Q: A methionine sits among the many aspartates on one face of eukaryotic translation initiation factor 5A, our target. Here are the sequences.

Target: MGDVQEDIDNDSDFQTTESGASQSYPQQCSALRKNGHVIMKGHPCKIVEMSTSKTGKHGHAKVHMVGIDIFTGKKYEDICPSTHNMNVPHVKRNDYQLVDINDGYASLMEDSGETRDDLTVPKNDIGAEITKNFEEGDTLMVTVLSSMGSEVIIGTKPVTK

Starting minibinder, 71 residues: MSLAELRRIERRLIRMIRLVFRIIRAYKAMRRGSRRGRRVRRRMIRMSRRVRARLIREFRIVFRLIRRAAQ

The two are predicted to dock like this:
């Protein structure tokens, strides 16, 4: 549930509405956890390492974080005073049945009946696996990762029958 | 109805849904030449989406029947 104070503390112009598409929310650095998410240098990252250091008897605690960009896999590091805010991206994973591949685009449907055909098959090992298995006649599910306005097919699995 | 018959229907439905996806994409890619042409294009897209939605509903029914029959 969105809080008006969270909107005020956000460094970016993210606003929560009833139709709301807030892409991120602020969170105290000390409240972040390994395997959670955080925006590092403008990129949505999964936190893979965290440590806290106490500097001197009068120093403030600082949190050192290592994150992996959830889309590219690039590693980022950041250090944040424990009481300062960092932004946490909303991250969603949705599964779709793959119906077609046409001109590099995937035609997708979900159990609800919703469809989409705006995503491309990625040009990587996952995309090659998807294309190969689809052309062999396999019934496939694909997983779409969504965060901060980006959506990418990141995985595939067979439909059990 | 047998499991084999259900699987044949399922395959046919998937092929039909695939075709409708391609038809919609083709209409979206058409260059309009006139106001009338653009209206016809929009109508064809709308109708094709309705056909697709119906085919998907039928597919979901058949898919559930196949899962029950395979238990």
């Amino acid at each position: 549930m969105g809080d008006v104070q969270e909107d005020i503390d956000n460094d970016s112009d993210f606003q929560t509405t009833e139709s709301g598409a807030s892409q991120s929310y602020p969170q105290q650095c000390s409240a972040l956890r390994k395997n959670g998410h955080v925006i590092m240098k403008g990129h949505p990252c999964k936190i893979v390492e965290m440590s806290t250091s106490k500097t001197g008897k009068h120093g403030h605690a600082k949190v050192h974080m290592v994150g992996i960009d959830i889309f590219t896999g690039k590693k980022y590091e950041d250090i944040c005073p424990s009481t300062h805010n960092m932004n946490v991206p909303h991250v969603k994973r949705n599964d779709y049945q793959l119906v077609d591949i046409n001109d590099g685009y995937a035609s997708l449907m979900e159990d609800s009946g919703e469809t989409r055909d705006d995503l491309t098959v990625p040009k990587n090992d996952i995309g090659a696996e998807i294309t190969k298995n689809f052309e062999e006649g396999d019934t496939l599910m694909v997983t779409v990762l969504s965060s901060m306005g980006s959506e990418v097919i990141i995985g595939t699995k067979p439909v059990t029958k | 109805m047998s499991l084999a018959e259900l699987r044949r229907i399922e395959r046919r439905l998937i092929r039909m849904i695939r075709l409708v996806f391609r038809i919609i994409r083709a209409y979206k890619a058409m260059r309009r030449g006139s106001r009338r042409g653009r209206r016809v294009r929009r109508r064809m897209i709308r109708m094709s989406r309705r056909v697709r939605a119906r085919l998907i509903r039928e597919f979901r029914i058949v898919f559930r029947l196949i899962r029950r029959a395979a238990q």

How do they meet?

A: All structures and binding effects here are computed, not measured. The binder's first helix lies against the target's strands around Val99 and Asp100, while its second covers that methionine, Met109. Each step is compared with the current lead, initially the starting design.

Q: True or false: R7I with R52F changes predicted binding very little.

A: False; it deteriorates sharply, leaving no reliable pose. The binder's Arg7 only grazes the target's Lys161, whereas Arg52, in helix 2, hydrogen-bonds to Thr115. Phenylalanine cannot make that bond, but either mutation could be responsible.

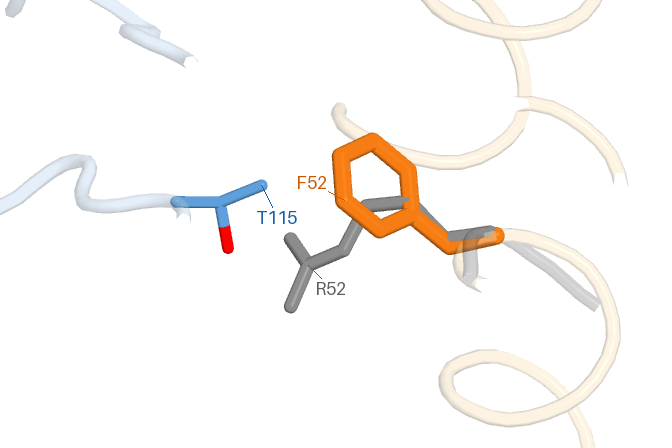
R52F near the target's Thr115, overlaid on the earlier pose, with the old side chain gray, the new orange and target residues blue. In every panel, a dashed line is a polar contact in that particular model; some don't hold up in repeat predictions, and the text doesn't count them.

Q: Rank F21W plus R52Y against the current lead.

A: The lead is predicted to bind far more strongly, and the variant has no dependable placement. The binder's Phe21, in helix 1, rests on the target's Val99, Ser107, Thr115 and Asp117. Tryptophan may crowd that patch, though Arg52 is replaced too, confounding the result.

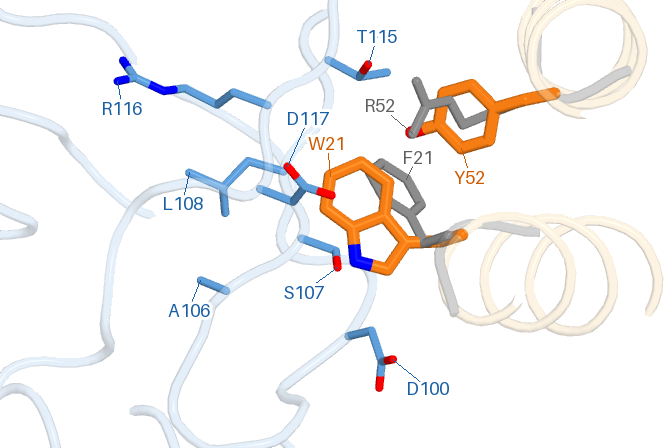
F21W and R52Y on the earlier pose, near the target's Ser107, Thr115 and Asp117.

Q: Does R22K show enhanced predicted affinity?

A: No, greatly diminished, with no trustworthy pose. The binder's Arg22 forms a salt bridge with the target's Asp100 and leans on Asn102. Lysine keeps the charge, so arginine's reach and broad, flat tip probably matter.

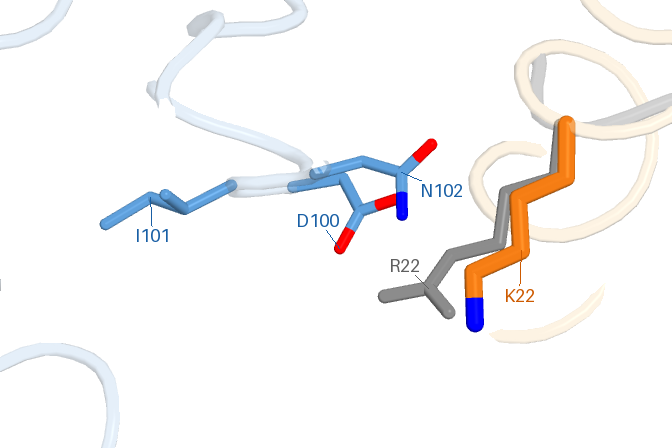
R22K on the earlier pose, beside the target's Asp100 and Asn102.

Q: Is the interaction likely to be reinforced by F21L?

A: No, likely badly undermined; no convincing complex emerges. Leucine is still hydrophobic, but presumably cannot cover the target's strands as phenylalanine's flat ring does.

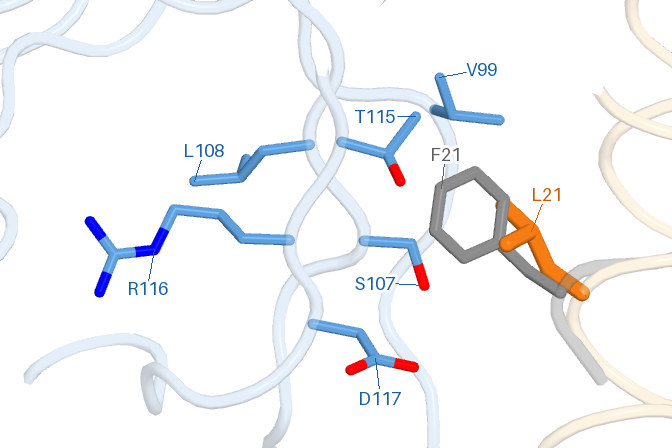
F21L on the earlier pose, facing the target's Val99, Ser107 and Thr115.

Q: True or false: I17V with R18Y leaves modelled binding much the same.

A: False; it falls steeply, and the placement becomes uncertain. The binder's Ile17 merely brushes the target's Val99. Arg18 hydrogen-bonds to the Val99 backbone, pairs with Asp100 and touches Phe134. Losing that network is the likelier cause, although neither mutation is isolated.

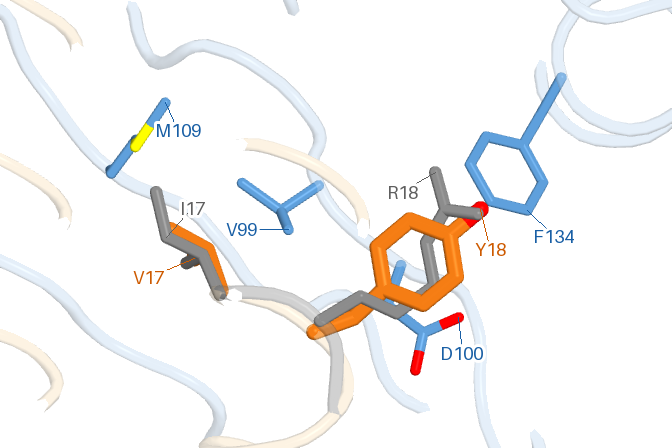
R18Y and I17V on the earlier pose, near the target's Val99, Asp100 and Phe134.

Q: Which appears to bind more strongly, F59V or the current lead?

A: The lead, by a wide predicted margin. The binder's Phe59, in helix 2, lies against the target's Met109, a favorable pairing of ring and sulfur. Valine gives no reliable pose, perhaps because it lacks that broad surface.

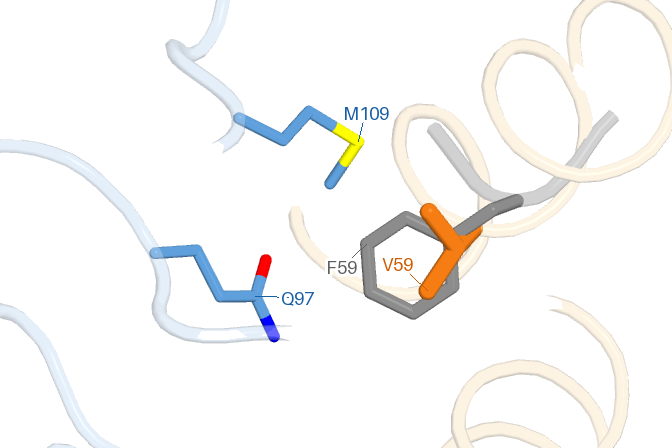
F59V beside the target's Gln97 and Met109.

Q: Does F21E with R60E enhance computed affinity?

A: No, it is much diminished, without a credible pose. The binder loses both the Phe21 ring and Arg60, which hydrogen-bonds to the target's Asp111 backbone. Two new negative charges may be repelled by this acidic face, but their effects cannot be separated.

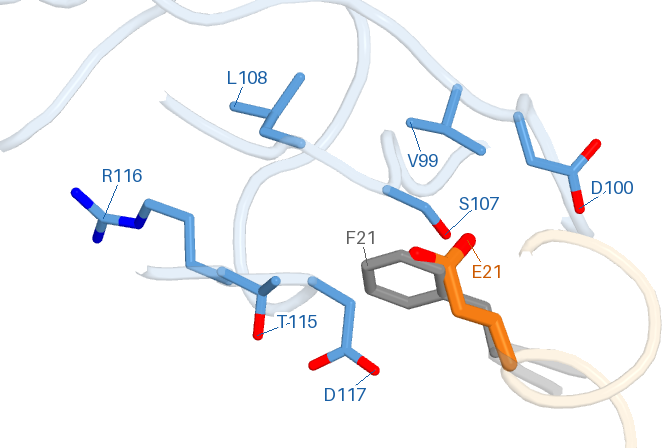
F21E on the earlier pose, near the target's Asp100, Ser107 and Asp117.

Q: Is F21Y likely to strengthen the interaction?

A: No, it is predicted to weaken it severely. The binder shifts, and Tyr21 touches the target's Val99, Asp100 and Ser107 but leaves Thr115 and Asp117. Its Ile14 and Ile17 gain packing, while Arg18 loses its bonds to Val99 and Asp100. The added hydroxyl apparently does not fit the original arrangement.

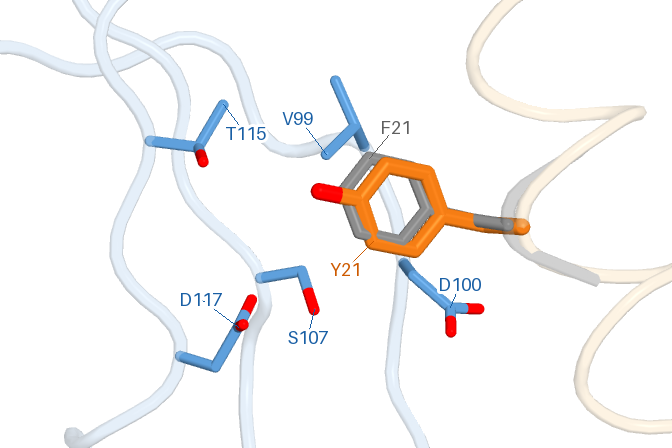
F21Y near the target's Val99, Asp100 and Ser107, with the old binder laid onto the new pose.

Q: True or false: F21G hardly alters predicted binding.

A: False; it deteriorates drastically, and no pose is dependable. Glycine removes the side chain that covers the target's strands and may also loosen helix 1.

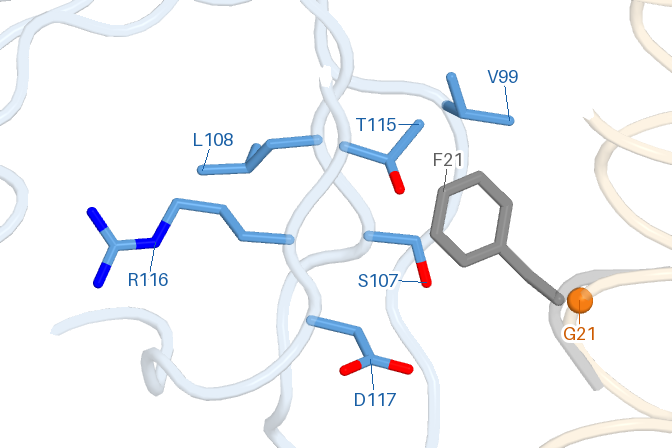
F21G on the earlier pose, opposite the target's Val99, Ser107 and Thr115.

Q: How does R60L rank against the current lead?

A: The variant appears stronger in the prediction and becomes the lead. Leucine still rests on the target's Asp111, but gives up arginine's backbone hydrogen bond and Ser112 contact. The binder's Phe63 also leaves Lys161. These losses do not explain the gain; perhaps a compact side chain sits more easily against this loop.

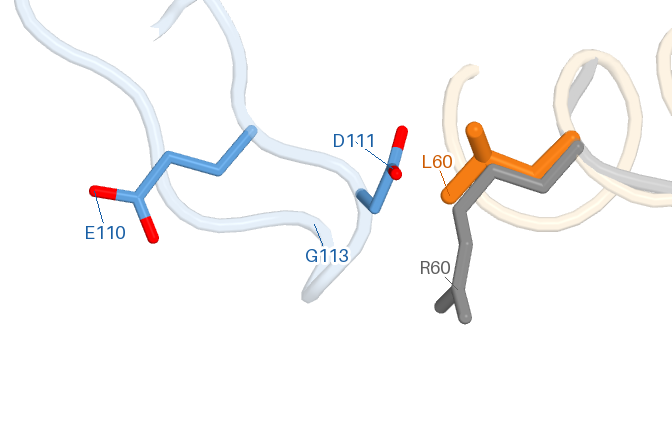
R60L near the target's Glu110, Asp111 and Gly113, with the old binder laid onto the new pose.

Q: Does F59L improve predicted affinity over this lead?

A: No, it drops markedly, with no reliable placement. In the lead, the binder's Phe59 touches the target's Gln97 as well as Met109. Leucine, like valine, fails to substitute, suggesting a need for the ring's size or shape.

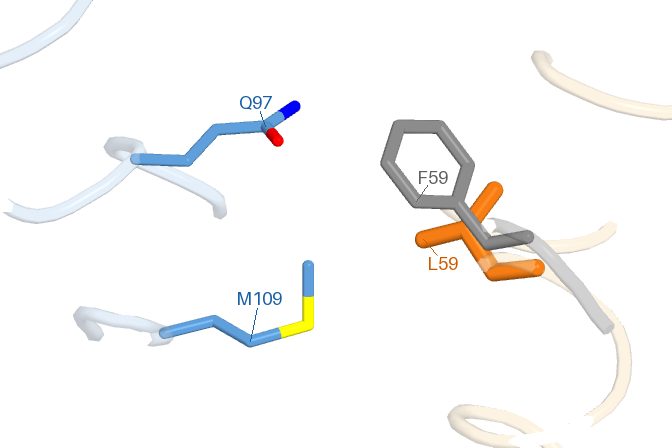
F59L beside the target's Gln97 and Met109.

Q: Is the interaction likely to be reinforced by K28R with A70L?

A: Yes, likely reinforced, and both carry forward. In helix 1, Lys28 scarcely reaches the target's Ser12 and Asp117, whereas Arg28 forms a salt bridge with Asp117. At the end of helix 2, Ala70 makes no lasting contact and Leu70 just skims Lys161. The bridge is a plausible explanation, but neither mutation is tested alone.

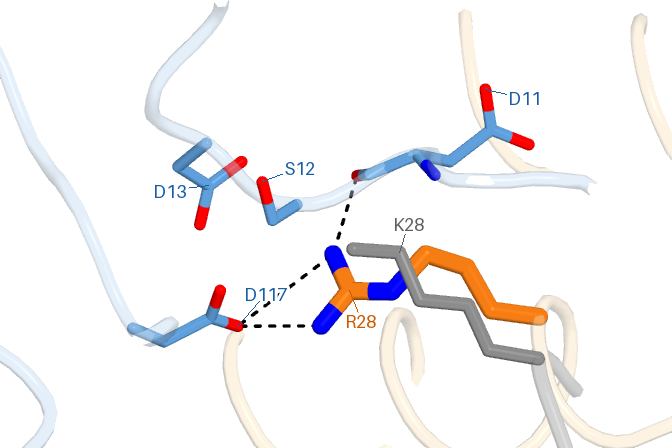
K28R near the target's Ser12, Asp13 and Asp117.

Q: True or false: F21M makes little difference to this lead's modelled binding.

A: False; it deteriorates. Methionine keeps the target's Ser107 and Thr115 but loses Val99 and Asp117. A flexible chain seems to cover only part of the ring's footprint.

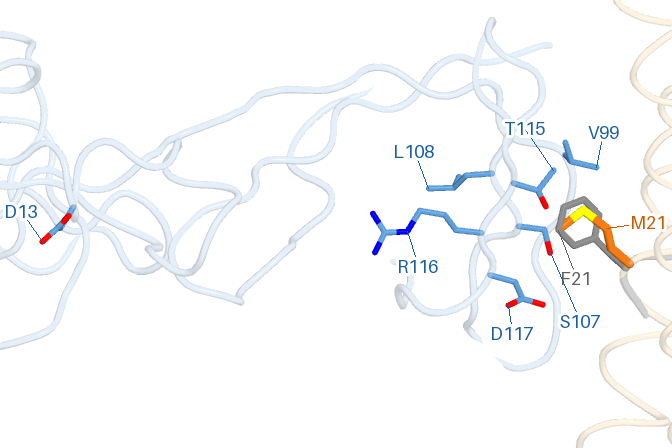
F21M among the target's Val99, Ser107, Thr115 and Asp117.

Q: Rank L19T plus F21M against the current lead.

A: The lead is expected to bind more strongly. Neither leucine nor threonine at binder position 19 holds a target contact, and Met21 again reaches only Ser107 and Thr115. The binder's Arg25 gains packing on Asp117, without making up the loss.

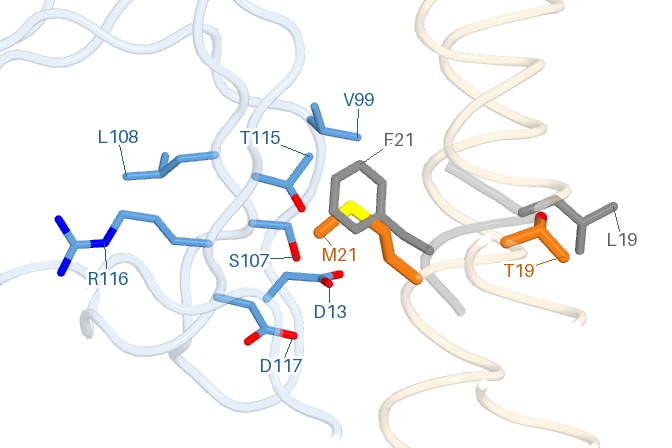
F21M and L19T, with the target's Val99, Ser107, Thr115 and Asp117.

Q: Does R28I with F63L show enhanced computed affinity?

A: No, heavily diminished. Ile28 loses the salt bridge to the target's Asp117, and Leu63 loses phenylalanine's contact with Val159. The binder shifts, and its Leu60 leaves Asp111. Both helices give up a hold, so the blame cannot be assigned to one.

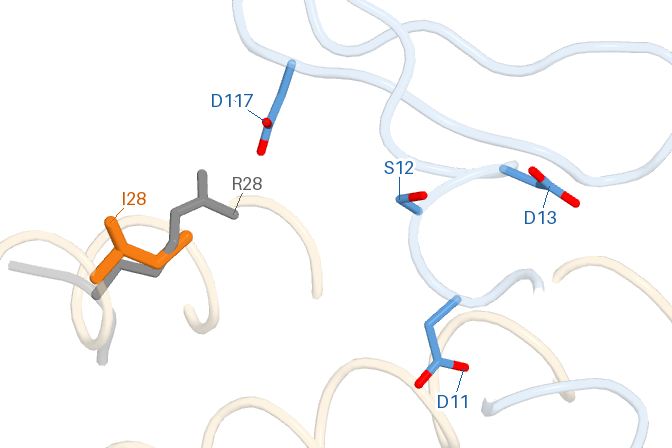
R28I near the target's Asp13 and Asp117.

Q: Is R43E likely to reinforce the interaction?

A: No, it is likely left as is, and the lead stays. This helix 2 position has no steady target contact with either charge. Elsewhere, the binder's Arg28 gains a salt bridge to Asp13 and its Arg49 a hydrogen bond to the Ser12 backbone, without evident benefit.

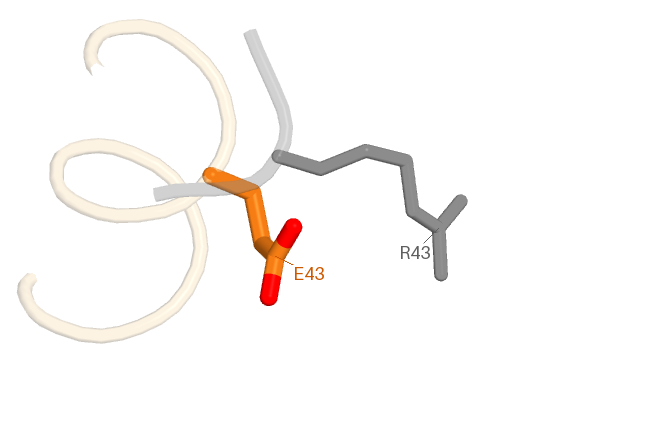
R43E, with no target residue close enough to draw.

Q: Which design comes out best?

A: The one carrying K28R, R60L and A70L, which has a confidently modelled interface and is predicted to bind better than the start: MSLAELRRIERRLIRMIRLVFRIIRAYRAMRRGSRRGRRVRRRMIRMSRRVRARLIREFLIVFRLIRRALQ

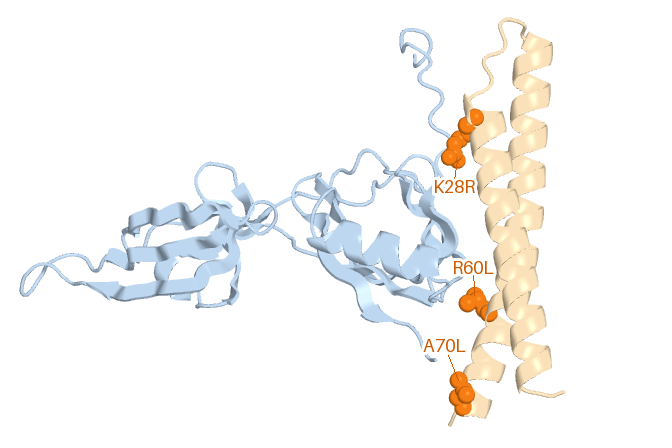
The final complex, target pale blue and binder pale orange, with side chains that differ from the start as orange spheres.

Q: What does this target want from a binder?

A: The predictions favor phenylalanine at binder position 21, over the target's Val99, Ser107 and Thr115, and at 59, against Met109. They favor arginines facing the acidic surface: Arg22 and probably Arg18 at Asp100, and probably Arg28 at Asp117, which Arg25 also engages. Leucine is preferred to arginine at 60, beside Asp111. Keeping Arg52 and Phe63 looks prudent, though both are changed only in paired mutations.

The predictions argue against smaller or non-aromatic replacements at 21 and 59, tyrosine at 21, and lysine at 22. Position 43, away from the interface, appears to tolerate even a reversed charge.